The binder, a nanobody, covers a mostly helical face of a bacterial carrier domain-containing protein. The middle of that face is hydrophobic, with acidic side chains toward its edges.

Target: MTKQDFIEKLEQLTEAESGTFTEKTVLGETARWDSLIIVGFMAMVDESMGFAPSPKDIAKCKTIGDLLTIVSSGIKG

Starting nanobody: QVQLVESGGGLVQAGDSLRLSCAASGLTDSIKFMGWFRQAPGREREFVASIMLSSGSSYGTDSVKGRFAISRDNAKNTMYLQMNSLKPEDTAVYYCAANGFGGGRLGPPYWGQGTQVTVSS

Modelled complex:
């Protein structure tokens, strides 16, 4: 999937307005980031890329850019 | 129709172990993860642990880290919660949940009826 596809899926998952997220968007401030959303994110990556990022790696992420880094093997360009 | 049936709850002493089971039937392709929640008297229902149905990857809340382990028997559509080193604070009704996506967003979870776990000092 592309970087743009990933960001759009995060907007959908968190019920955010389309086009409002960037790599600098802060998890738990601008983007809803509770434990159910986190599990939903793991499920989204698992479905899209065939692997789930570890909860430990997810816990270190502060921005959407950080999430892109831990799933970078599944991102095109 | 999605049905979730919990079992394995009971009365135990602090320091004991229990294994909870959640038998699932009627899971659709849209269901992507299962998990455990708990509700103590006078408190809100809280997340405990979850497991991804495709990969088997799991996630647990900080208060149970190192003590509880979630697992799944793929052939039986059964999820387990192994609870070790139980504390009185773990006393609650434990609910099995299943959840997935509709239109790119999380749908409402499906819930089981709950199983009581009581840990006495």
């Amino acid at each position: 999937m592309t970087k743009q596809d990933f960001i759009e899926k995060l907007e959908q998952l968190t019920e955010a307005e389309s086009g409002t997220f960037t790599e600098k968007t802060v998890l738990g401030e601008t983007a809803r980031w509770d434990s159910l959303i986190i599990v939903g994110f793991m499920a989204m990556v698992d479905e899209s890329m065939g692997f789930a990022p570890s909860p430990k790696d997810i816990a270190k992420c502060k921005t959407i850019g950080d999430l892109l880094t831990i799933v970078s093997s599944g991102i095109k360009g | 129709q999605v049905q979730l049936v919990e079992s394995g709850g009971g009365l135990v002493q602090a320091g004991d172990s229990l294994r909870l089971s959640c038998a699932a039937s009627g899971l659709t392709d849209s269901i992507k993860f299962m998990g455990w929640f708990r509700q103590a008297p006078g408190r809100e229902r809280e997340f405990v642990a979850s497991i991804m149905l495709s990969s088997g990857s799991s996630y647990g809340t900080d208060s149970v880290k190192g003590r509880f382990a979630i697992s799944r028997d793929n052939a039986k559509n059964t999820m387990y919660l192994q609870m070790n080193s139980l504390k009185p604070e773990d006393t609650a009704v434990y609910y099995c949940a299943a959840n997935g996506f509709g239109g790119g967003r999380l749908g409402p979870p499906y819930w089981g009826q709950g199983t009581q776990v009581t840990v006495s000092s």

Numbering runs sequentially along each chain, with no antibody scheme. All structures and effects of swaps here come from computational prediction, and none is measured.

At the start, binder F33 (CDR1), F47 (framework), M52 (CDR2), F101 and L106 (both CDR3) cover the target's central helix, from L36 to M44. Around them, binder K32 forms a salt bridge with target E47, S54 and S55 hydrogen-bond to target D46, and Y59 rests on target P55. Each candidate is compared with the parent, the best design so far.

## Candidate 1: R105→H + L106→G

With R105→H + L106→G applied, predicted binding is reduced. In the parent's CDR3, R105 lies against target E15, and L106 against target L13, L36, I37 and G40. The variant has no reliable docked structure. Losing the leucine's hydrophobic bulk is a plausible cause, but the swaps are not separated here.

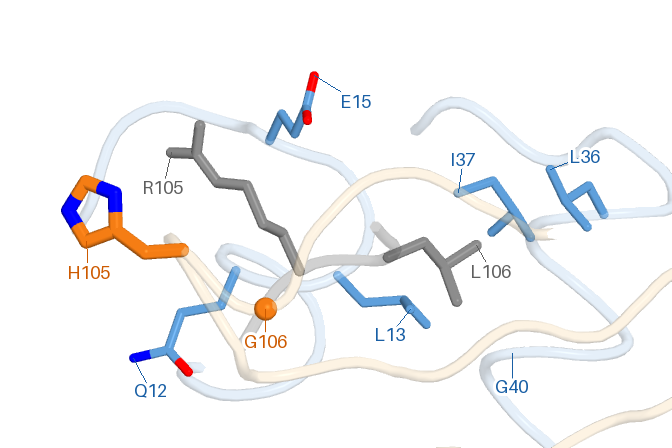
R105→H + L106→G laid onto the parent's pose near target L13, E15, L36 and I37, with old side chains gray, new ones orange and target residues blue. Dashes in these pictures mark polar contacts in a single prediction; the text counts only contacts that most of the models share.

## Candidate 2: R105→K

The R105→K variant is predicted to bind about as well as the parent. Lysine keeps the contact with target E15 and adds a salt bridge to it. An ion pair at the rim may be worth little because water competes for both charges.

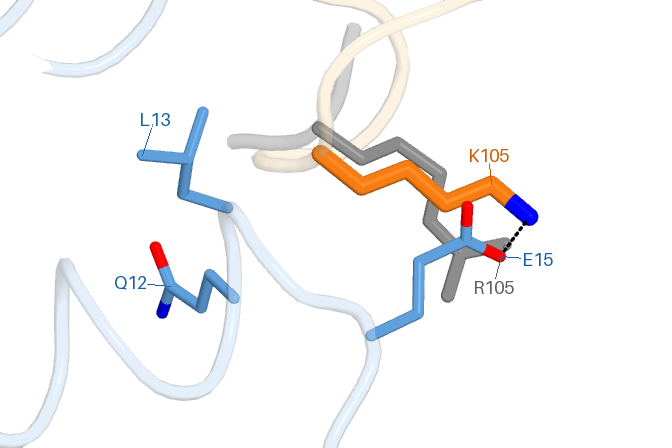
R105→K beside target Q12, L13 and E15.

## Candidate 3: F101→L + R105→H

Bearing F101→L + R105→H, the binder is expected to bind with essentially unchanged strength. Leucine retains target A43 and M44 but loses G40, while histidine leaves E15 to touch target Q12 and hydrogen-bond to its backbone. Histidine's being tolerated here points toward L106→G as the trouble in candidate 1.

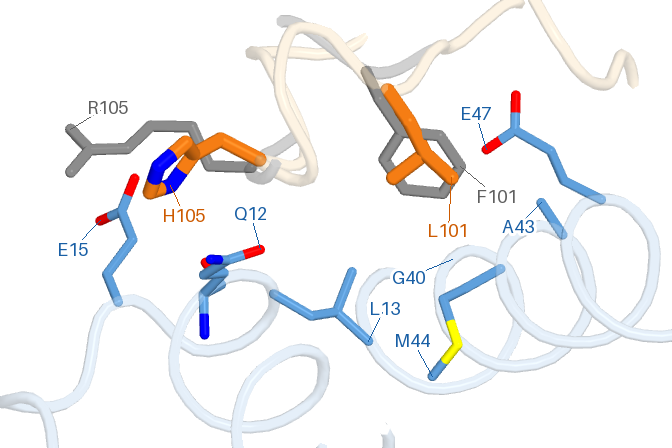
F101→L + R105→H with target Q12, E15, G40, A43 and M44.

## Candidate 4: G104→N + L106→I

Following G104→N + L106→I, the modelled complex is less stable. The parent's G104 only grazes target Q12 and L13, and the variant cannot be placed with confidence. Asparagine could crowd the loop, or β-branched isoleucine could fit the leucine's site poorly.

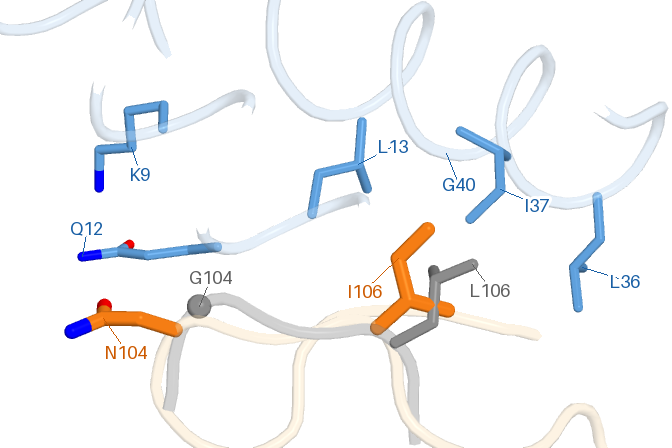
G104→N + L106→I near target Q12, L13, L36 and I37.

## Candidate 5: S54→R

S54→R classes as affinity-enhancing in the prediction. In CDR2, serine offered one hydrogen bond to target D46. Arginine forms a salt bridge with that residue and hydrogen-bonds to the backbone of target D46 and G50. A long cation with several donors probably suits this acidic helix end and its carbonyls. This becomes the parent.

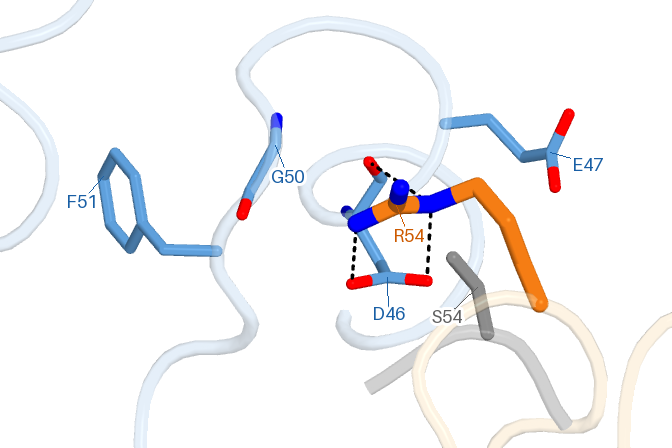
S54→R with target D46, E47, G50 and F51.

## Candidate 6: G104→S

With G104→S applied, binding is presumably maintained. Serine turns a glancing contact into packing and a hydrogen bond with target Q12, while binder F101 loses a contact it has in this parent with target L13. The two may offset each other, and the parent keeps glycine.

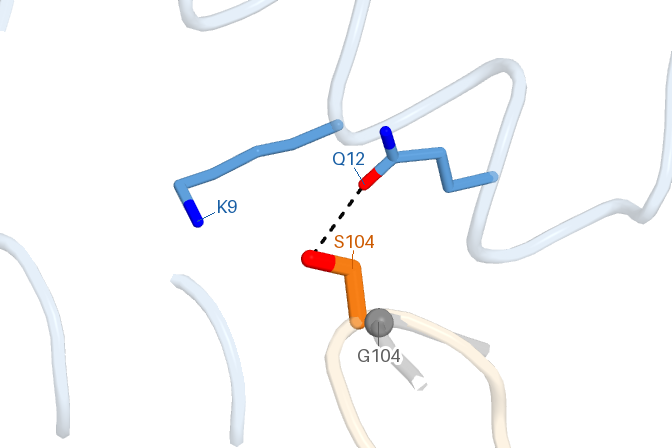
G104→S near target K9 and Q12.

## Candidate 7: F33→G + F101→I

The F33→G + F101→I variant is predicted to be a far weaker binder than the parent. F33 covers target V39, G40 and A43, and F101 covers L13, G40, A43 and M44. Without the two rings, no convincing pose emerges. Small residues such as G40 and A43 leave a shallow surface that bulky side chains can fill, which likely explains the loss, though not each swap's share.

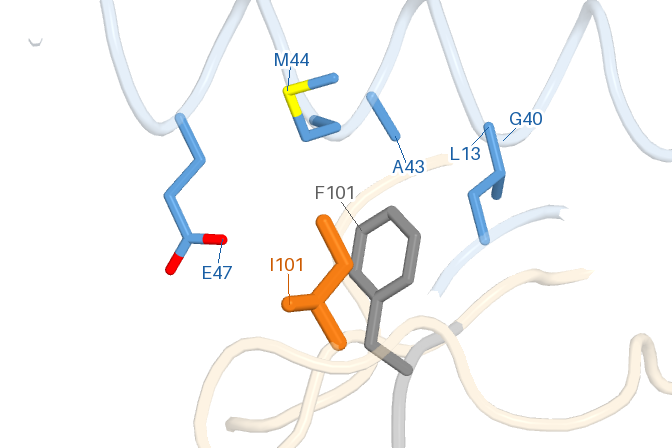
F101→I with target L13, G40, A43 and M44.

## Candidate 8: F33→R

Bearing F33→R, the binder is expected to hold the target far less strongly. No dependable pose remains, so changing this position alone is enough to do damage. Target V39, G40 and A43 suit a nonpolar ring and presumably offer a buried charge no partner.

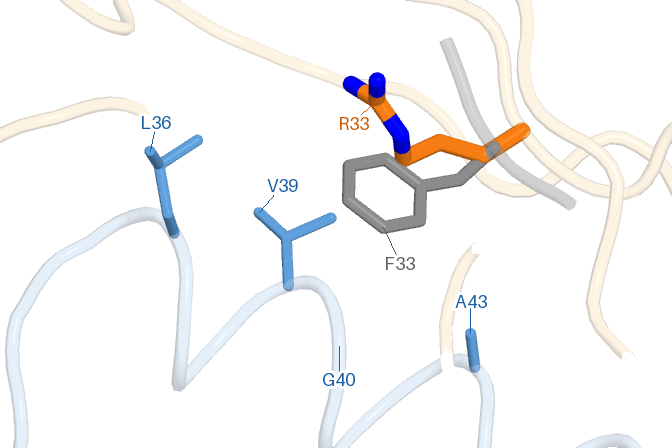
F33→R facing target L36, V39, G40 and A43.

## Candidate 9: S55→N

Following S55→N, the computed complex is less stable. The serine's hydrogen bond to target D46 disappears, and asparagine only brushes D46 and A52. Binder K32 also loses its salt bridge to target E47, which F101 now touches, and F33 leaves G40. The short hydroxyl seems to fit where a larger group unsettles its neighbours.

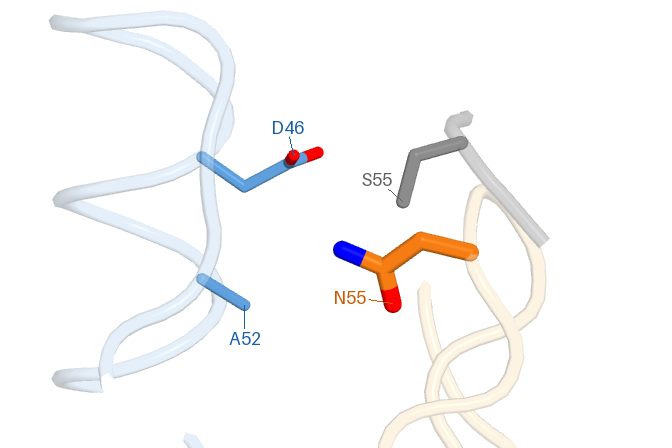
S55→N beside target D46 and A52.

## Candidate 10: S55→D + G104→S

S55→D + G104→S comes out as strongly affinity-reducing in the prediction, with no trustworthy pose. G104→S alone was neutral on this parent, so suspicion falls on the aspartate. It replaces a hydrogen-bond donor to target D46 with a like charge.

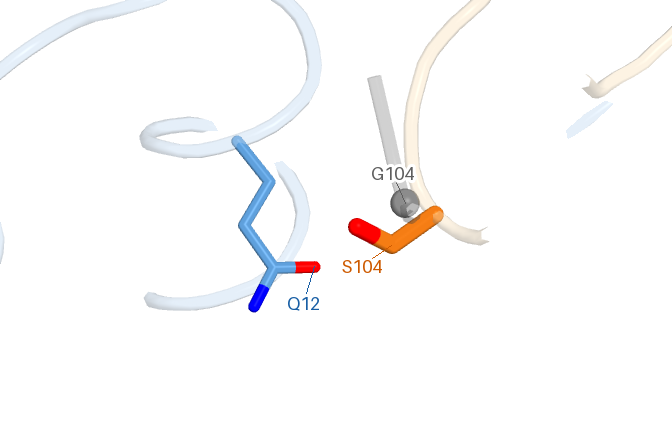
G104→S next to target Q12.

## Candidate 11: D29→S

With D29→S applied, predicted binding holds steady. Neither side chain makes a lasting target contact from this CDR1 position. Elsewhere, binder F47, S50 and R54 gain contacts while F33, M52 and Y59 lose some, to no net effect.

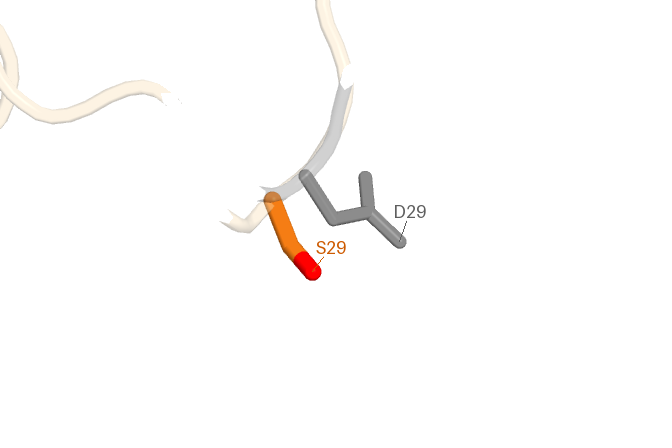
D29→S, with no target residue close enough to draw.

## Candidate 12: S58→T + G102→V

The S58→T + G102→V variant is a stronger predicted binder than the parent. Neither position, in CDR2 and CDR3 respectively, steadily touches the target before or after. Binder F47 gains target S35 and binder S50 gains V39, while Y59 lets go of target A52 and S54. Those same gains appeared in neutral candidate 11, so the contacts do not explain the result. Loop stiffening is one guess. Both swaps carry forward.

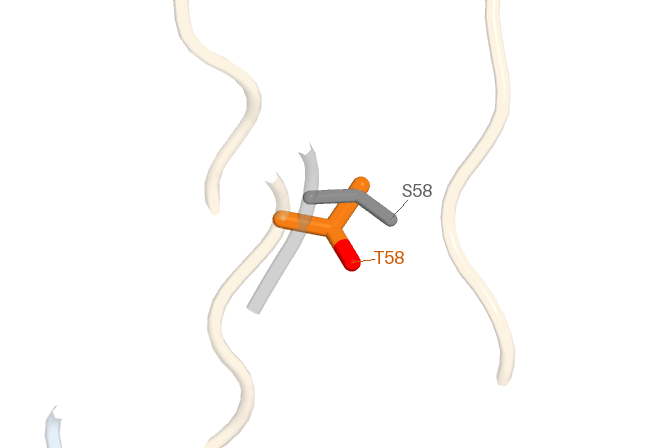
S58→T, with no target residue within drawing range.

## Candidate 13: D29→S

Bearing D29→S, the updated parent is again expected to bind with about the same strength. Position 29 still has no steady partner on the target, so its charge appears unimportant. Aspartate stays.

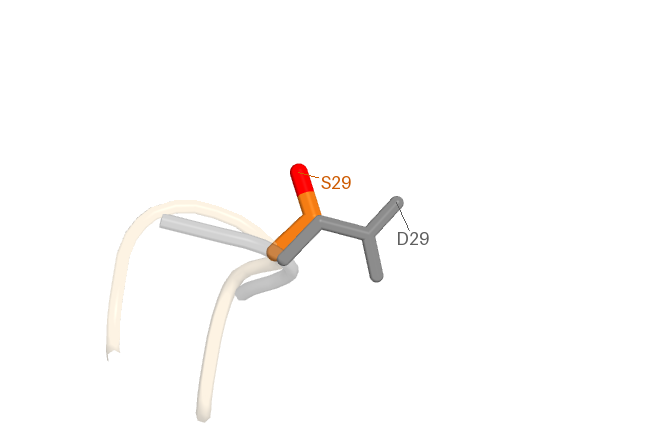
D29→S, with no nearby target residue to show.

## Candidate 14: F33→R

Following F33→R on this parent, the modelled complex is far less stable. This time there is a pose to inspect: arginine keeps target V39 but loses G40. Binder R54 trades its salt bridge with target D46 for a backbone hydrogen bond to E47, and F101 loses L13. A poor fit in the centre seems to disturb the edges too.

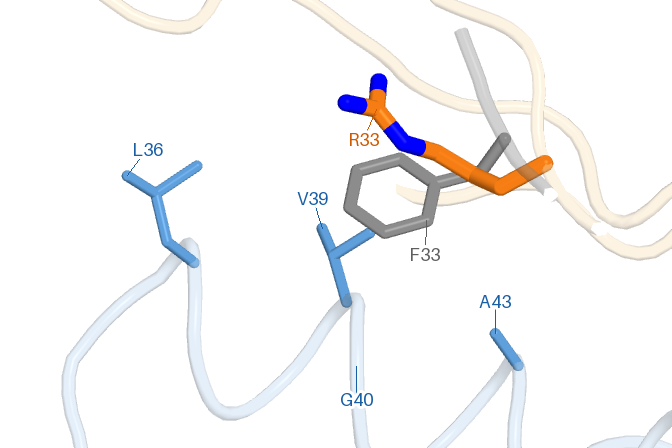
F33→R against target L36, V39, G40 and A43.

## Candidate 15: M52→L

M52→L classes as strongly affinity-enhancing in the prediction. Leucine keeps methionine's packing on target M42 and A43 and adds D46. Binder Y59 gains target S35, although F33 loses G40, F101 loses L13 and R54 loses its hydrogen bond to the D46 backbone. This exchange hardly accounts for so large a gain, but a branched, less flexible side chain may seat better on the helix. This is the new parent.

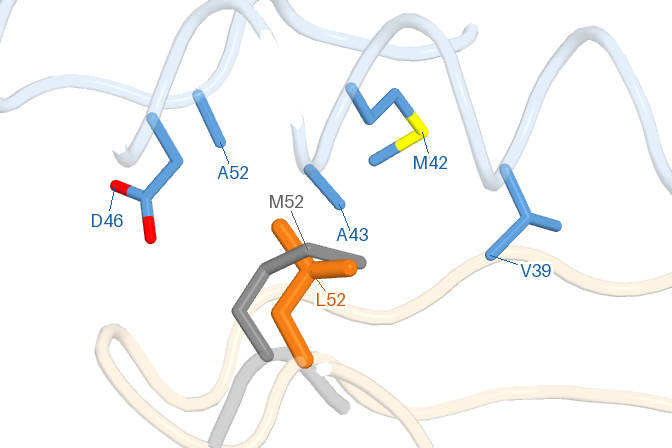
M52→L with target V39, M42, A43, D46 and A52.

## Candidate 16: F33→E

With F33→E applied, binding is presumably reduced. Phenylalanine touches target L36 and V39 in this parent, and glutamate keeps only V39. Binder F37 and F47 pick up L36 and R105 pairs with target E15, but G104 and L106 both lose L13, and F101 loses G40. Neither charge appears to suit this nonpolar patch.

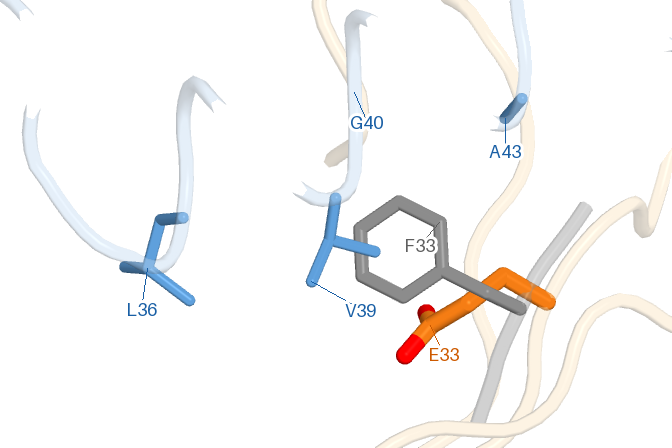
F33→E facing target L36, V39, G40 and A43.

## Candidate 17: L52→N

The L52→N variant is predicted to bind far more weakly than the parent. Leucine's packing on target M42, A43 and D46 gives way to an uncertain pose. Asparagine has a similar size and shape, so its polarity is the likely problem.

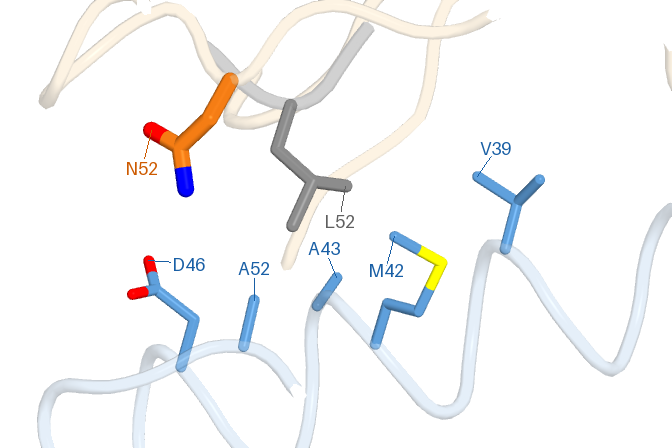
L52→N near target V39, M42, A43, D46 and A52.

## Candidate 18: L52→F + N99→L

Bearing L52→F + N99→L, the binder is expected to bind far less strongly. Phenylalanine keeps leucine's partners and adds target V39 and A52, while CDR3 position 99 loses its faint contact with L36. Binder F33 shifts from target L36 to A43, and F47 and S50 lose S35 and V39 respectively. The larger ring may push its neighbours out of place, but N99→L could also be responsible.

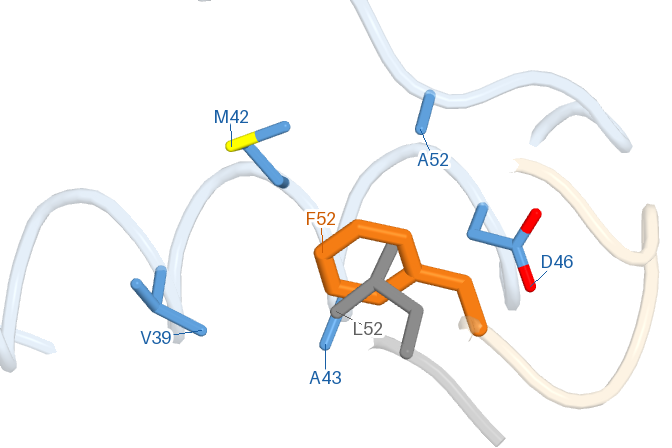
L52→F with target V39, M42, A43, D46 and A52.

## What this target wants

The best design is candidate 15, carrying M52→L + S54→R + S58→T + G102→V. It has a confidently modelled interface and far better predicted binding than the start.

Final sequence: QVQLVESGGGLVQAGDSLRLSCAASGLTDSIKFMGWFRQAPGREREFVASILLRSGSTYGTDSVKGRFAISRDNAKNTMYLQMNSLKPEDTAVYYCAANGFVGGRLGPPYWGQGTQVTVSS

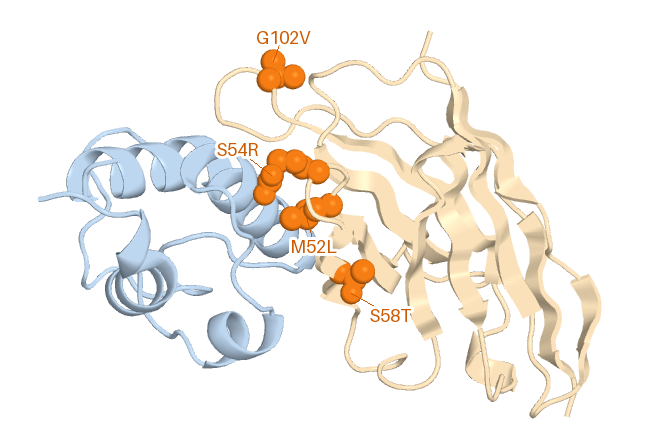
The final complex, with the target pale blue, the binder pale orange and side chains that differ from the start as orange spheres.

The predictions favor a nonpolar centre on the binder: phenylalanine at 33 over target L36 and V39, and leucine at 52 over M42 and A43. Position 101 needs to cover target A43 and M44, with phenylalanine or possibly leucine. L106 is worth keeping against target L13 and L36, though it was only changed in pairs. F47 and Y59 add packing around V39 but were never varied.

At the acidic edge, the predictions favor arginine at binder 54 and serine at 55 near target D46, with K32 left paired to E47. T58 and V102 help as a pair for unclear reasons, while positions 29, 104 and 105 tolerate modest swaps.

They disfavor charge at binder 33, a polar side chain at 52, and asparagine or probably aspartate at 55. An aromatic ring at 52 is also suspect, despite its extra contacts.